# Designing a minibinder against E. coli YbcV

The target was the uncharacterized protein YbcV from Escherichia coli.

Target sequence: MAQVAIFKEIFDQVRKDLNCELFYSELKRHNVSHYIYYLATDNIHIVLENDNTVLIKGLKKVVNVKFSRNTHLIETSYDRLKSREITFQQYRENLAKAGVFRWITNIHEHKRYYYTFDNSLLFTESIQNTTQIFPR

Starting binder: RTYTLRAGARRVEVEVDAPDADPNAAYEVMSNQKGVDFISARKEGDRLSILVDVEDDAELGDFIALLVRKKSSAVFRLLRFRVVPR

This is the structural model for those sequences.
Amino acid sequence: MAQVAIFKEIFDQVRKDLNCELFYSELKRHNVSHYIYYLATDNIHIVLENDNTVLIKGLKKVVNVKFSRNTHLIETSYDRLKSREITFQQYRENLAKAGVFRWITNIHEHKRYYYTFDNSLLFTESIQNTTQIFPR
Amino acid sequence: RTYTLRAGARRVEVEVDAPDADPNAAYEVMSNQKGVDFISARKEGDRLSILVDVEDDAELGDFIALLVRKKSSAVFRLLRFRVVPR
């Protein structure tokens, strides 16, 4: 319970200040190994270095994830989000259309992996070059 | 299949037919439905036994839940539930 509140605040803070460096520093300080964002339910599943997990329930409406492998749509939407051409909600919807069911952000590797429902890897990004790519 | 849950029911066991589930893997269930808390998922023979608590004021209606493998976070199955009044 108290640990969920800590992580909720960390995610809320990055949504407000857009300070991704601080965000990842705070996750690392709290021994986060990686987190999984499930696009369909907006759930954030945080995995600690000791393998304990923390669930932050999503608040957004469930979206339908297509059985697709449209890497071009992923790449295009990623660029448009970074350029602020689309909103995060539009990005989430585009990724769902493209077939992305979850992403995994690995704190120590500094990488984010995008997976289909059937667990195929569609797209990998370096989070060192990524600004403002986080569940919002 | 839609599994029915009554608002206010606690420690409800839901049996999901899953002969293809790995008996040596750990599973869990998650959703964003307000007032529905998934406690555990355990392989028992050809089924997964899912333990659920439903609050008195749980959100009514249909929702999906994700049945995932704990280690890989891989989605094993989507489950459909319906919360009905007490």

All structures and binding outcomes here were predicted by computer rather than measured.

## 1. M30L, V54I, S73G

With M30L, V54I and S73G, the variant scored above the starting design and became the incumbent. In binder strand 3, leucine filled methionine's place against target Y38, H45 and L55, keeping that contact hydrophobic. Loop residue G73 gave up serine's packing against target I36 but retained the backbone hydrogen bonds to target Y38 and R102, which need no side chain. Binder I54 lay off the interface, while E28 and K70 newly reached target T53. No single change could be credited.

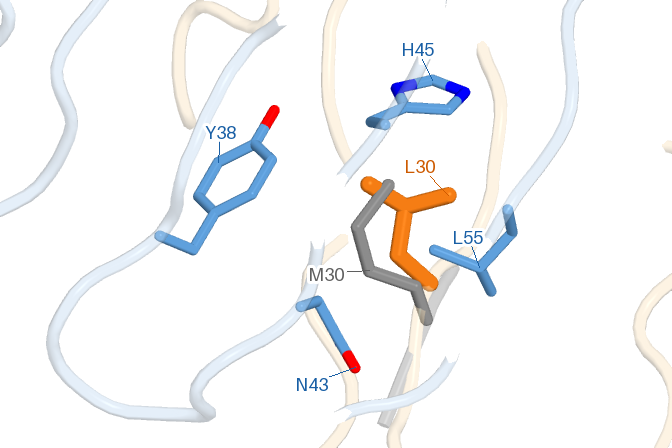
M30L beside target Y38, N43, H45 and L55, with the old side chain gray, the new one orange and target residues blue. Here and below, any dashes link polar atoms that lie close in one sampled model; the description keeps to bonds found in a majority of the models.

## 2. N32Y, A74T, L78F

Together, N32Y, A74T and L78F were predicted to be strongly deleterious. In the incumbent, loop residue N32 hydrogen-bonded to the backbone of target T41 and lay against target G58, while A74 and L78 rested on target N119 and F117, respectively. The variant could not be placed reliably on the target, perhaps because the larger side chains did not fit.

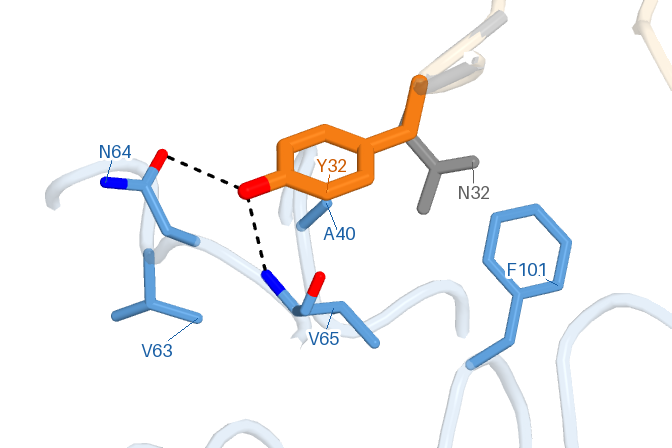
N32Y with target A40, V63, N64, V65 and F101, the old binder overlaid on the new pose.

## 3. L30M, V52I, G73S, R80N

The combination of L30M, V52I, G73S and R80N scored below the incumbent. Binder M30 met the same target residues as leucine, and S73 regained target I36, but E28 lost its hydrogen bonds to target H45 and T53. Binder positions 52 and 80 made no lasting target contact, so the two reversions were the likelier cause, although neither was isolated.

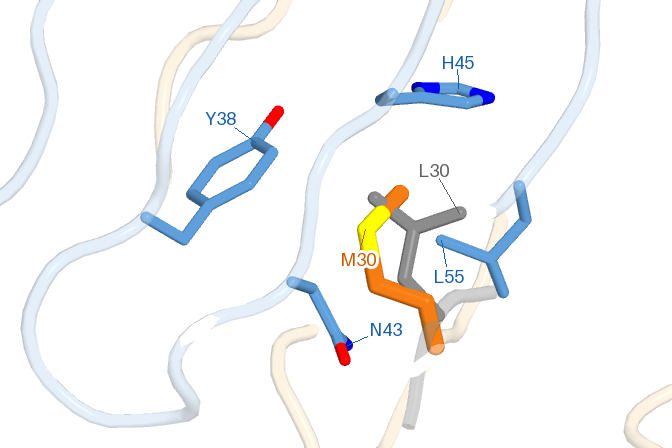
L30M beside target Y38, N43, H45 and L55.

## 4. E28N, S31Y, K71N

E28N, S31Y and K71N gave a much poorer predicted binder. Loop residue N71 preserved a backbone hydrogen bond to target H34 but, being neutral, could not replace lysine's salt bridge to target D51. Binder N28 kept a hydrogen bond to target T53 and only packed against target H45. Binder Y31 settled against target L55 and K57, while L30 and D37 lost their respective contacts with those residues, suggesting that the ring displaced existing interactions.

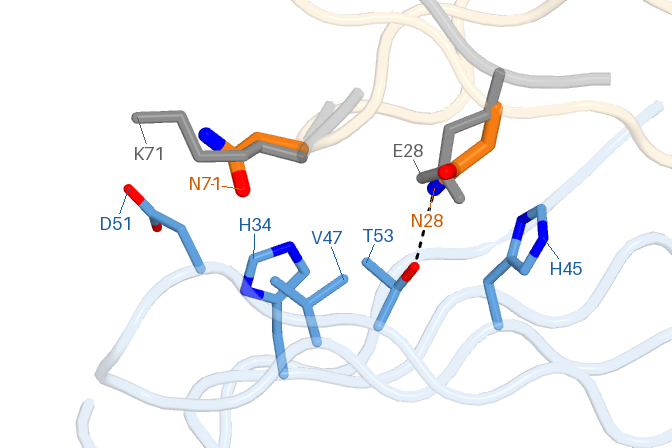
K71N and E28N with target H34, H45, V47, D51 and T53.

## 5. R1M, Q33H, K34S

R1M, Q33H and K34S were predicted to be neutral and were not kept. Binder loop position 33 bonded to target K57 through the backbone, an interaction histidine also supported. Binder position 34 only grazed that lysine before and after, and position 1 stayed clear of the target.

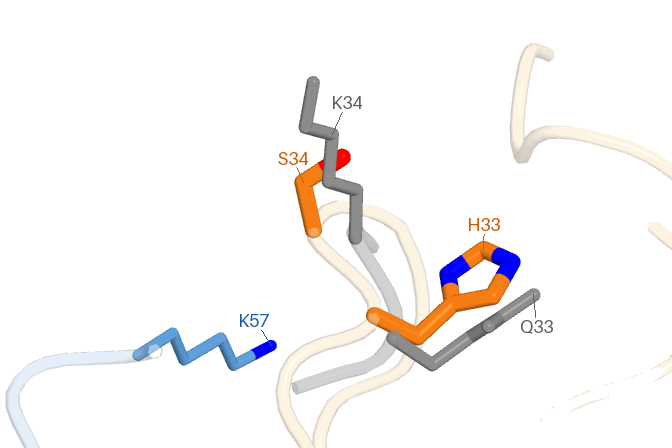
Q33H and K34S near target K57.

## 6. Q33N, K34E, A74K

A variant carrying Q33N, K34E and A74K was expected to be a weaker binder. The changed loop residues behaved as before: N33 held the backbone bond to target K57, E34 brushed that lysine, and K74 lay against target N119. Elsewhere, binder E28 and K70 lost packing on target T53, while I64 and L66 gained it on target T41. These mixed shifts offered no clear explanation.

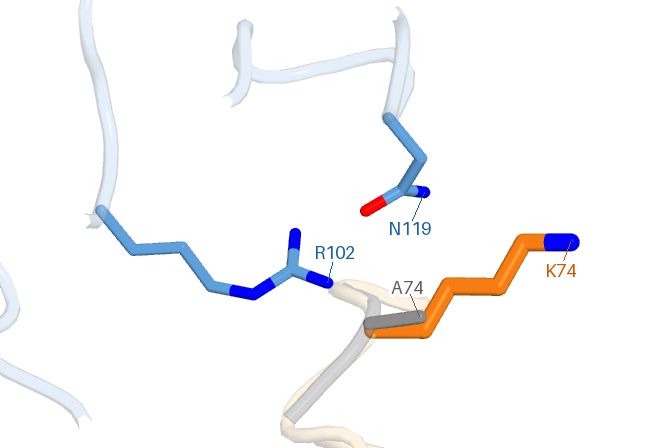
A74K beside target R102 and N119.

## 7. Q33N, S40A, K70S

Q33N, S40A and K70S were predicted to impair binding. The long side chain of binder K70 had lain against target T53, and serine lost that contact. Binder N33 kept the backbone bond to target K57, and position 40 remained off the interface. The salt bridge from binder D37 to target K57 also disappeared, leaving the cause uncertain.

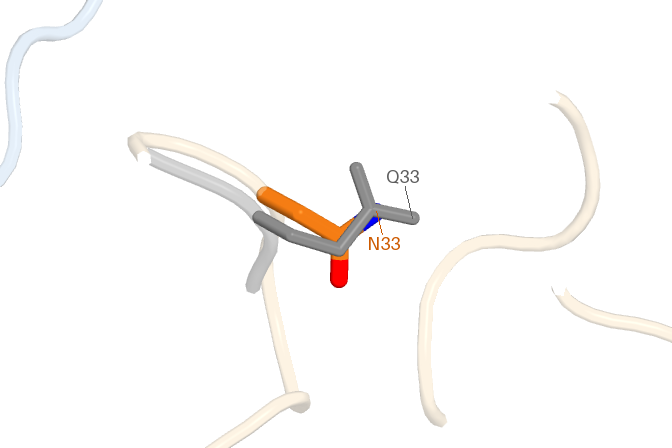
Q33N, with no target residue close enough to be drawn.

## 8. S31H, S72Y, A74E

With S31H, S72Y and A74E, the design scored below the incumbent. Binder H31 gained a hydrogen bond and packing with target K57, Y72 added packing against target H34 and I104, and E74 stayed on target N119. However, binder E28 lost its hydrogen bonds to target H45 and T53. The larger loop residues may have made their new contacts at the expense of the overall fit.

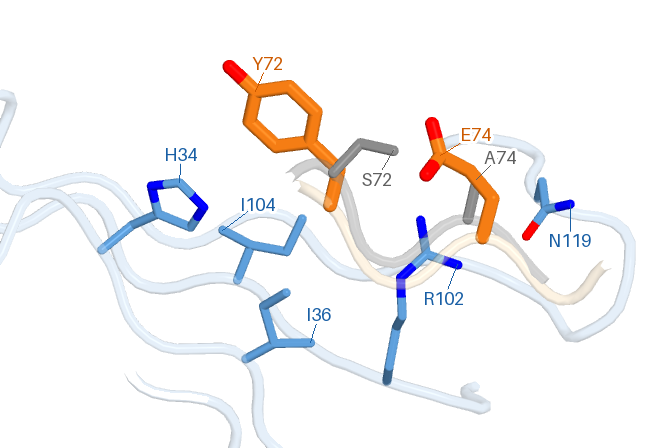
S72Y and A74E with target H34, I36, R102, I104 and N119.

## 9. N32D, V68S, A74V

N32D, V68S and A74V were predicted to impair binding severely, and no dependable binding arrangement emerged. Aspartate lacks the amide with which binder N32 probably donated a hydrogen bond to the backbone of target T41. In binder strand 6, serine replaced a hydrophobic partner of target Y38, and V74 added branching where alanine had met target N119. Any of these could have contributed.

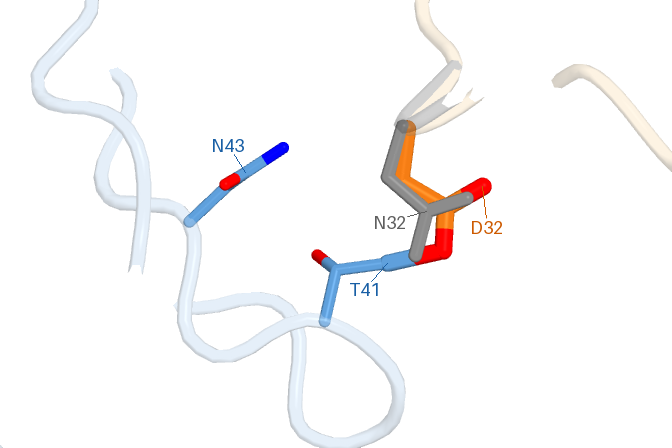
N32D with target T41 and N43, the old binder overlaid on the new pose.

## 10. V68F, K70R, K71V, S72Y

The variant with V68F, K70R, K71V and S72Y scored far below the incumbent, and its position on the target was uncertain. The original residues had engaged target Y38, T53, H34, D51 and R102. Valine at binder position 71 removed the charge that paired with target D51, and two new aromatic rings may have crowded this stretch.

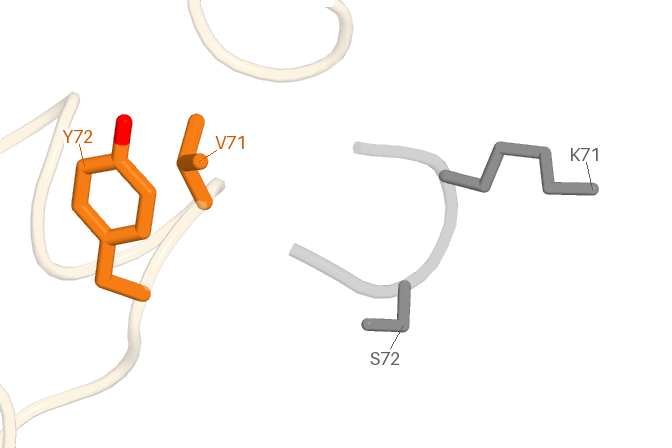
K71V and S72Y, the old binder overlaid on the new pose, with no target residue near enough to draw.

## 11. K34W, V36D, V75K

A far weaker binder was expected from K34W, V36D and V75K, and the complex could not be modelled with confidence. Binder V75 had nestled against target F101 and F117, an aromatic patch likely to suit valine better than a charged lysine. V36D introduced another charge in binder strand 4, at a backbone bond to target K57, a residue that binder K34 had only skimmed.

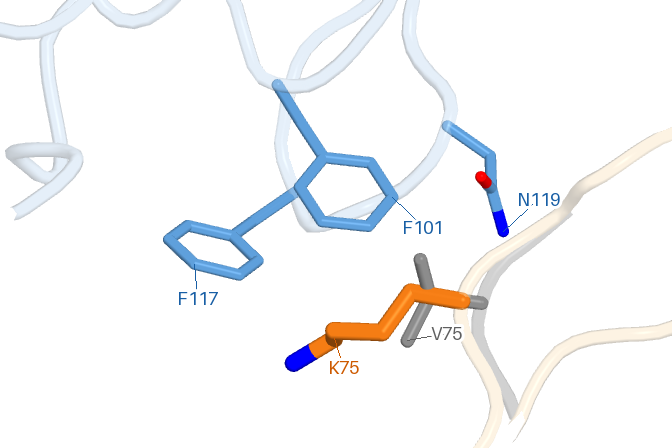
V75K with target F101, F117 and N119.

## 12. N32D, G45N, L66T

N32D, G45N and L66T were predicted to be highly deleterious. Binder D32 lay against target V62, abandoning asparagine's contacts with target T41 and G58. In strand 6, the smaller, more polar T66 still reached target F101 but no longer target Y38. Binder position 45 was off the interface, so the lost hydrogen bond and reduced hydrophobic cover were plausible causes.

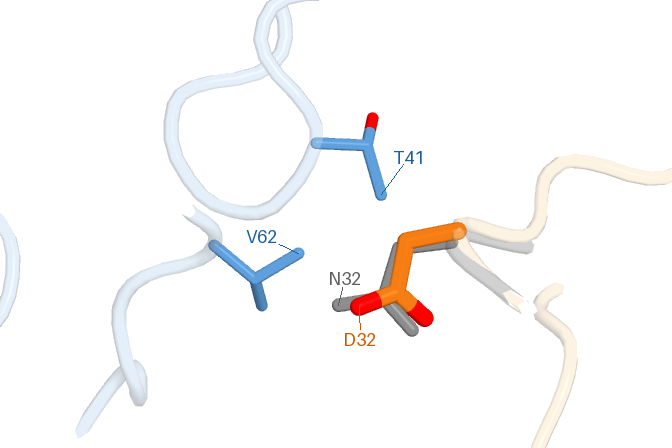
N32D with target T41 and V62, the old binder overlaid on the new pose.

## 13. Q33Y, I39Q, K70R, S72T

Q33Y, I39Q, K70R and S72T produced a poorer predicted binder. Binder Y33 and T72 preserved backbone bonds to target K57 and R102, R70 still rested on target T53, and position 39 made no lasting contact. The effect may have been indirect, as binder L30 lost target H45 and binder V68 lost target Y38.

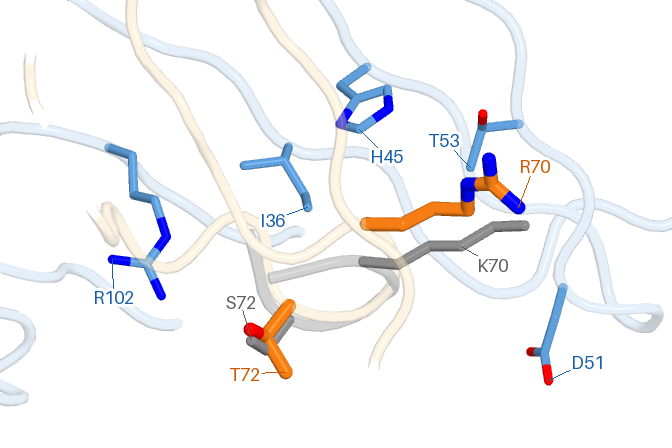
K70R and S72T with target I36, H45, D51, T53 and R102.

## 14. E28M, L48V, R69D, S72T

E28M, L48V, R69D and S72T were predicted to improve binding, and all were carried into the new incumbent. In binder strand 3, M28 exchanged glutamate's hydrogen bonds to target H45 and T53 for packing against that histidine, whose ring can suit a flexible nonpolar side chain. Binder D69 lightly touched the same residue, T72 kept the backbone bond to target R102, and V48 lay off the interface.

Binder S31 and N32 also gained hydrogen bonds to target N43 and the backbone of target K60, respectively. These may have offset the losses of binder D37's salt bridge to target K57 and V68's contact with target Y38.

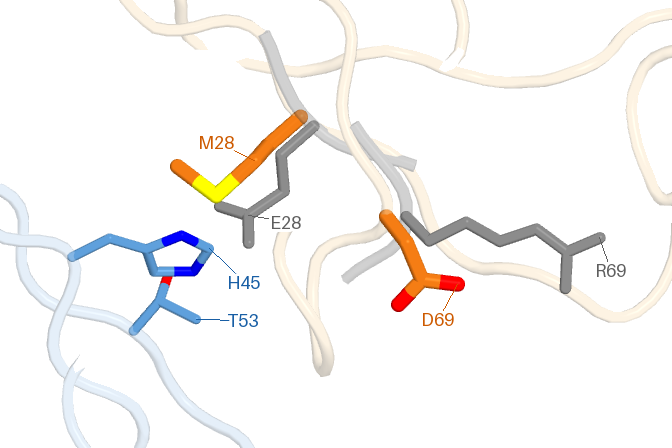
E28M and R69D beside target H45 and T53.

## 15. E13R, Y27F, Q33Y, K70S

The variant bearing E13R, Y27F, Q33Y and K70S scored about level with the incumbent, which was retained. Binder Y33 and S70 maintained backbone bonds to target K57 and H45, and positions 13 and 27 stayed out of contact. Serine again lost lysine's packing on target T53, so that contact appeared dispensable here, or was offset by gains such as the restored salt bridge from binder D37 to target K57.

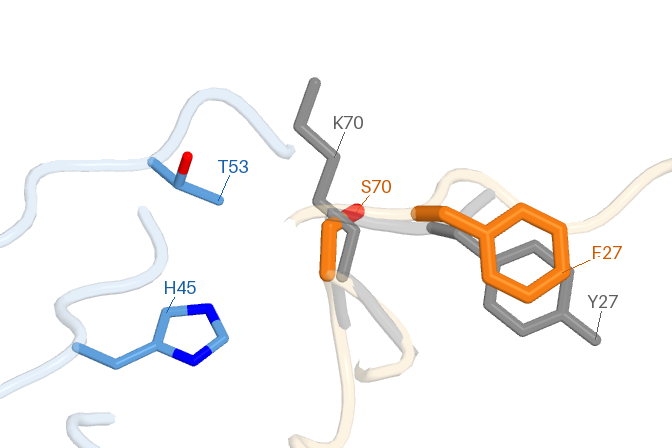
K70S and Y27F with target H45 and T53.

## 16. E13R, K34P, I39V

E13R, K34P and I39V were predicted to be slightly beneficial, making this variant the incumbent. None of these binder positions touched the target consistently before or after, so contacts did not explain the gain. Proline may have stiffened the loop between binder Q33 and V36, both bonded to target K57.

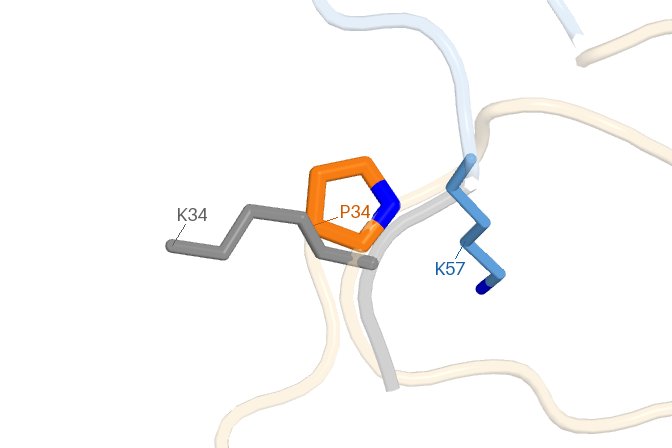
K34P near target K57.

## 17. M28G, K70N, G73D, A74S

M28G, K70N, G73D and A74S yielded a far poorer predicted binder with no reliable placement. Glycine removed the side chain that had covered target H45, and asparagine shortened the one on target T53. Binder D73 added bulk and charge at a backbone bond to target R102, possibly distorting the loop. Binder A74 had made only glancing contact.

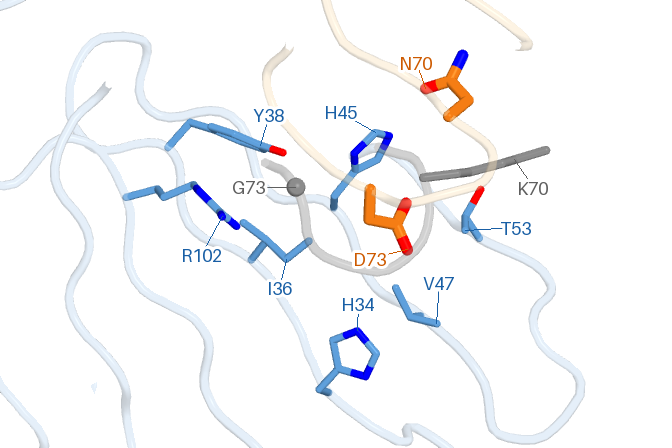
G73D and K70N with target H34, I36, Y38, H45, V47, T53 and R102.

## 18. N32E, T72Q, G73E

With N32E, T72Q and G73E, the design scored far below the incumbent, and its binding geometry was unresolved. Glutamate's side chain could not donate hydrogen bonds as binder N32 probably had to the backbone of target T41 and K60. Binder T72 and G73 had both made backbone bonds to target R102, and an acidic residue there did not rescue the variant despite that arginine's positive charge.

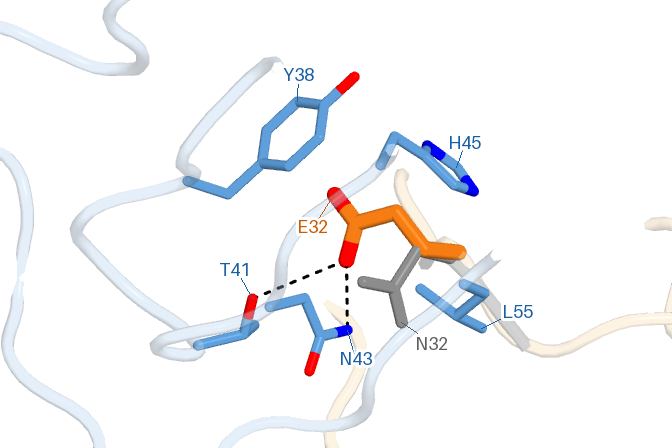
N32E with target Y38, T41, N43, H45 and L55, the old binder overlaid on the new pose.

## 19. M28A, N32L, V36Y, K71N

The variant with M28A, N32L, V36Y and K71N was expected to be a much weaker binder, and no trustworthy complex was obtained. Leucine resembles binder N32 in size but has no polar group for the target backbone. Binder A28 offered little to target H45, N71 lacked the charge for target D51, and Y36 added bulk at a backbone bond to target K57. Their effects could not be separated.

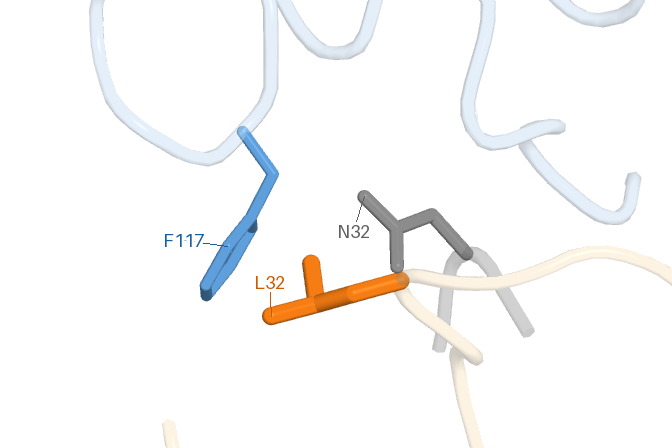
N32L with target F117, the old binder overlaid on the new pose.

## Final design and what the predictions favored

Variant 16 was the best design, scoring far above the start with a confidently predicted interface. It carried E13R, E28M, M30L, K34P, I39V, L48V, V54I, R69D, S72T and S73G.

Final binder: RTYTLRAGARRVRVEVDAPDADPNAAYMVLSNQPGVDFVSARKEGDRVSILVDIEDDAELGDFIALLVDKKTGAVFRLLRFRVVPR

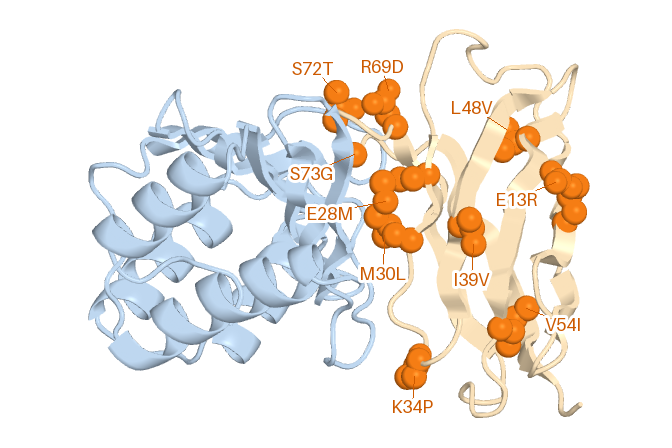
The final complex, with the target pale blue, the binder pale orange and side chains that differ from the start as orange spheres.

Because changes always came in groups, preferences at single positions were inferred. The predictions favored medium-sized hydrophobic binder residues: M28 on target H45, L30 on target Y38 and L55, L66 on target Y38 and F101, V75 on target F101 and F117, and L78 on target F117.

They also favored two polar binder side chains, N32 for the backbone of target T41 and K60, and K71 for target D51. Every variant that replaced either scored far below its incumbent. Backbone hydrogen bonds at binder positions 31, 33, 36, 70 to 73 and 75 completed the interface, with small residues favored at 31 and 72 to 74. Binder positions 33 and 34 tolerated more variety.

The predictions argued against acidic residues at binder position 73, charge at 36 or 75, aromatic rings at 31, 36, 68 or 72, small polar residues at 66 or 68, and trimming position 28 to glycine or alanine.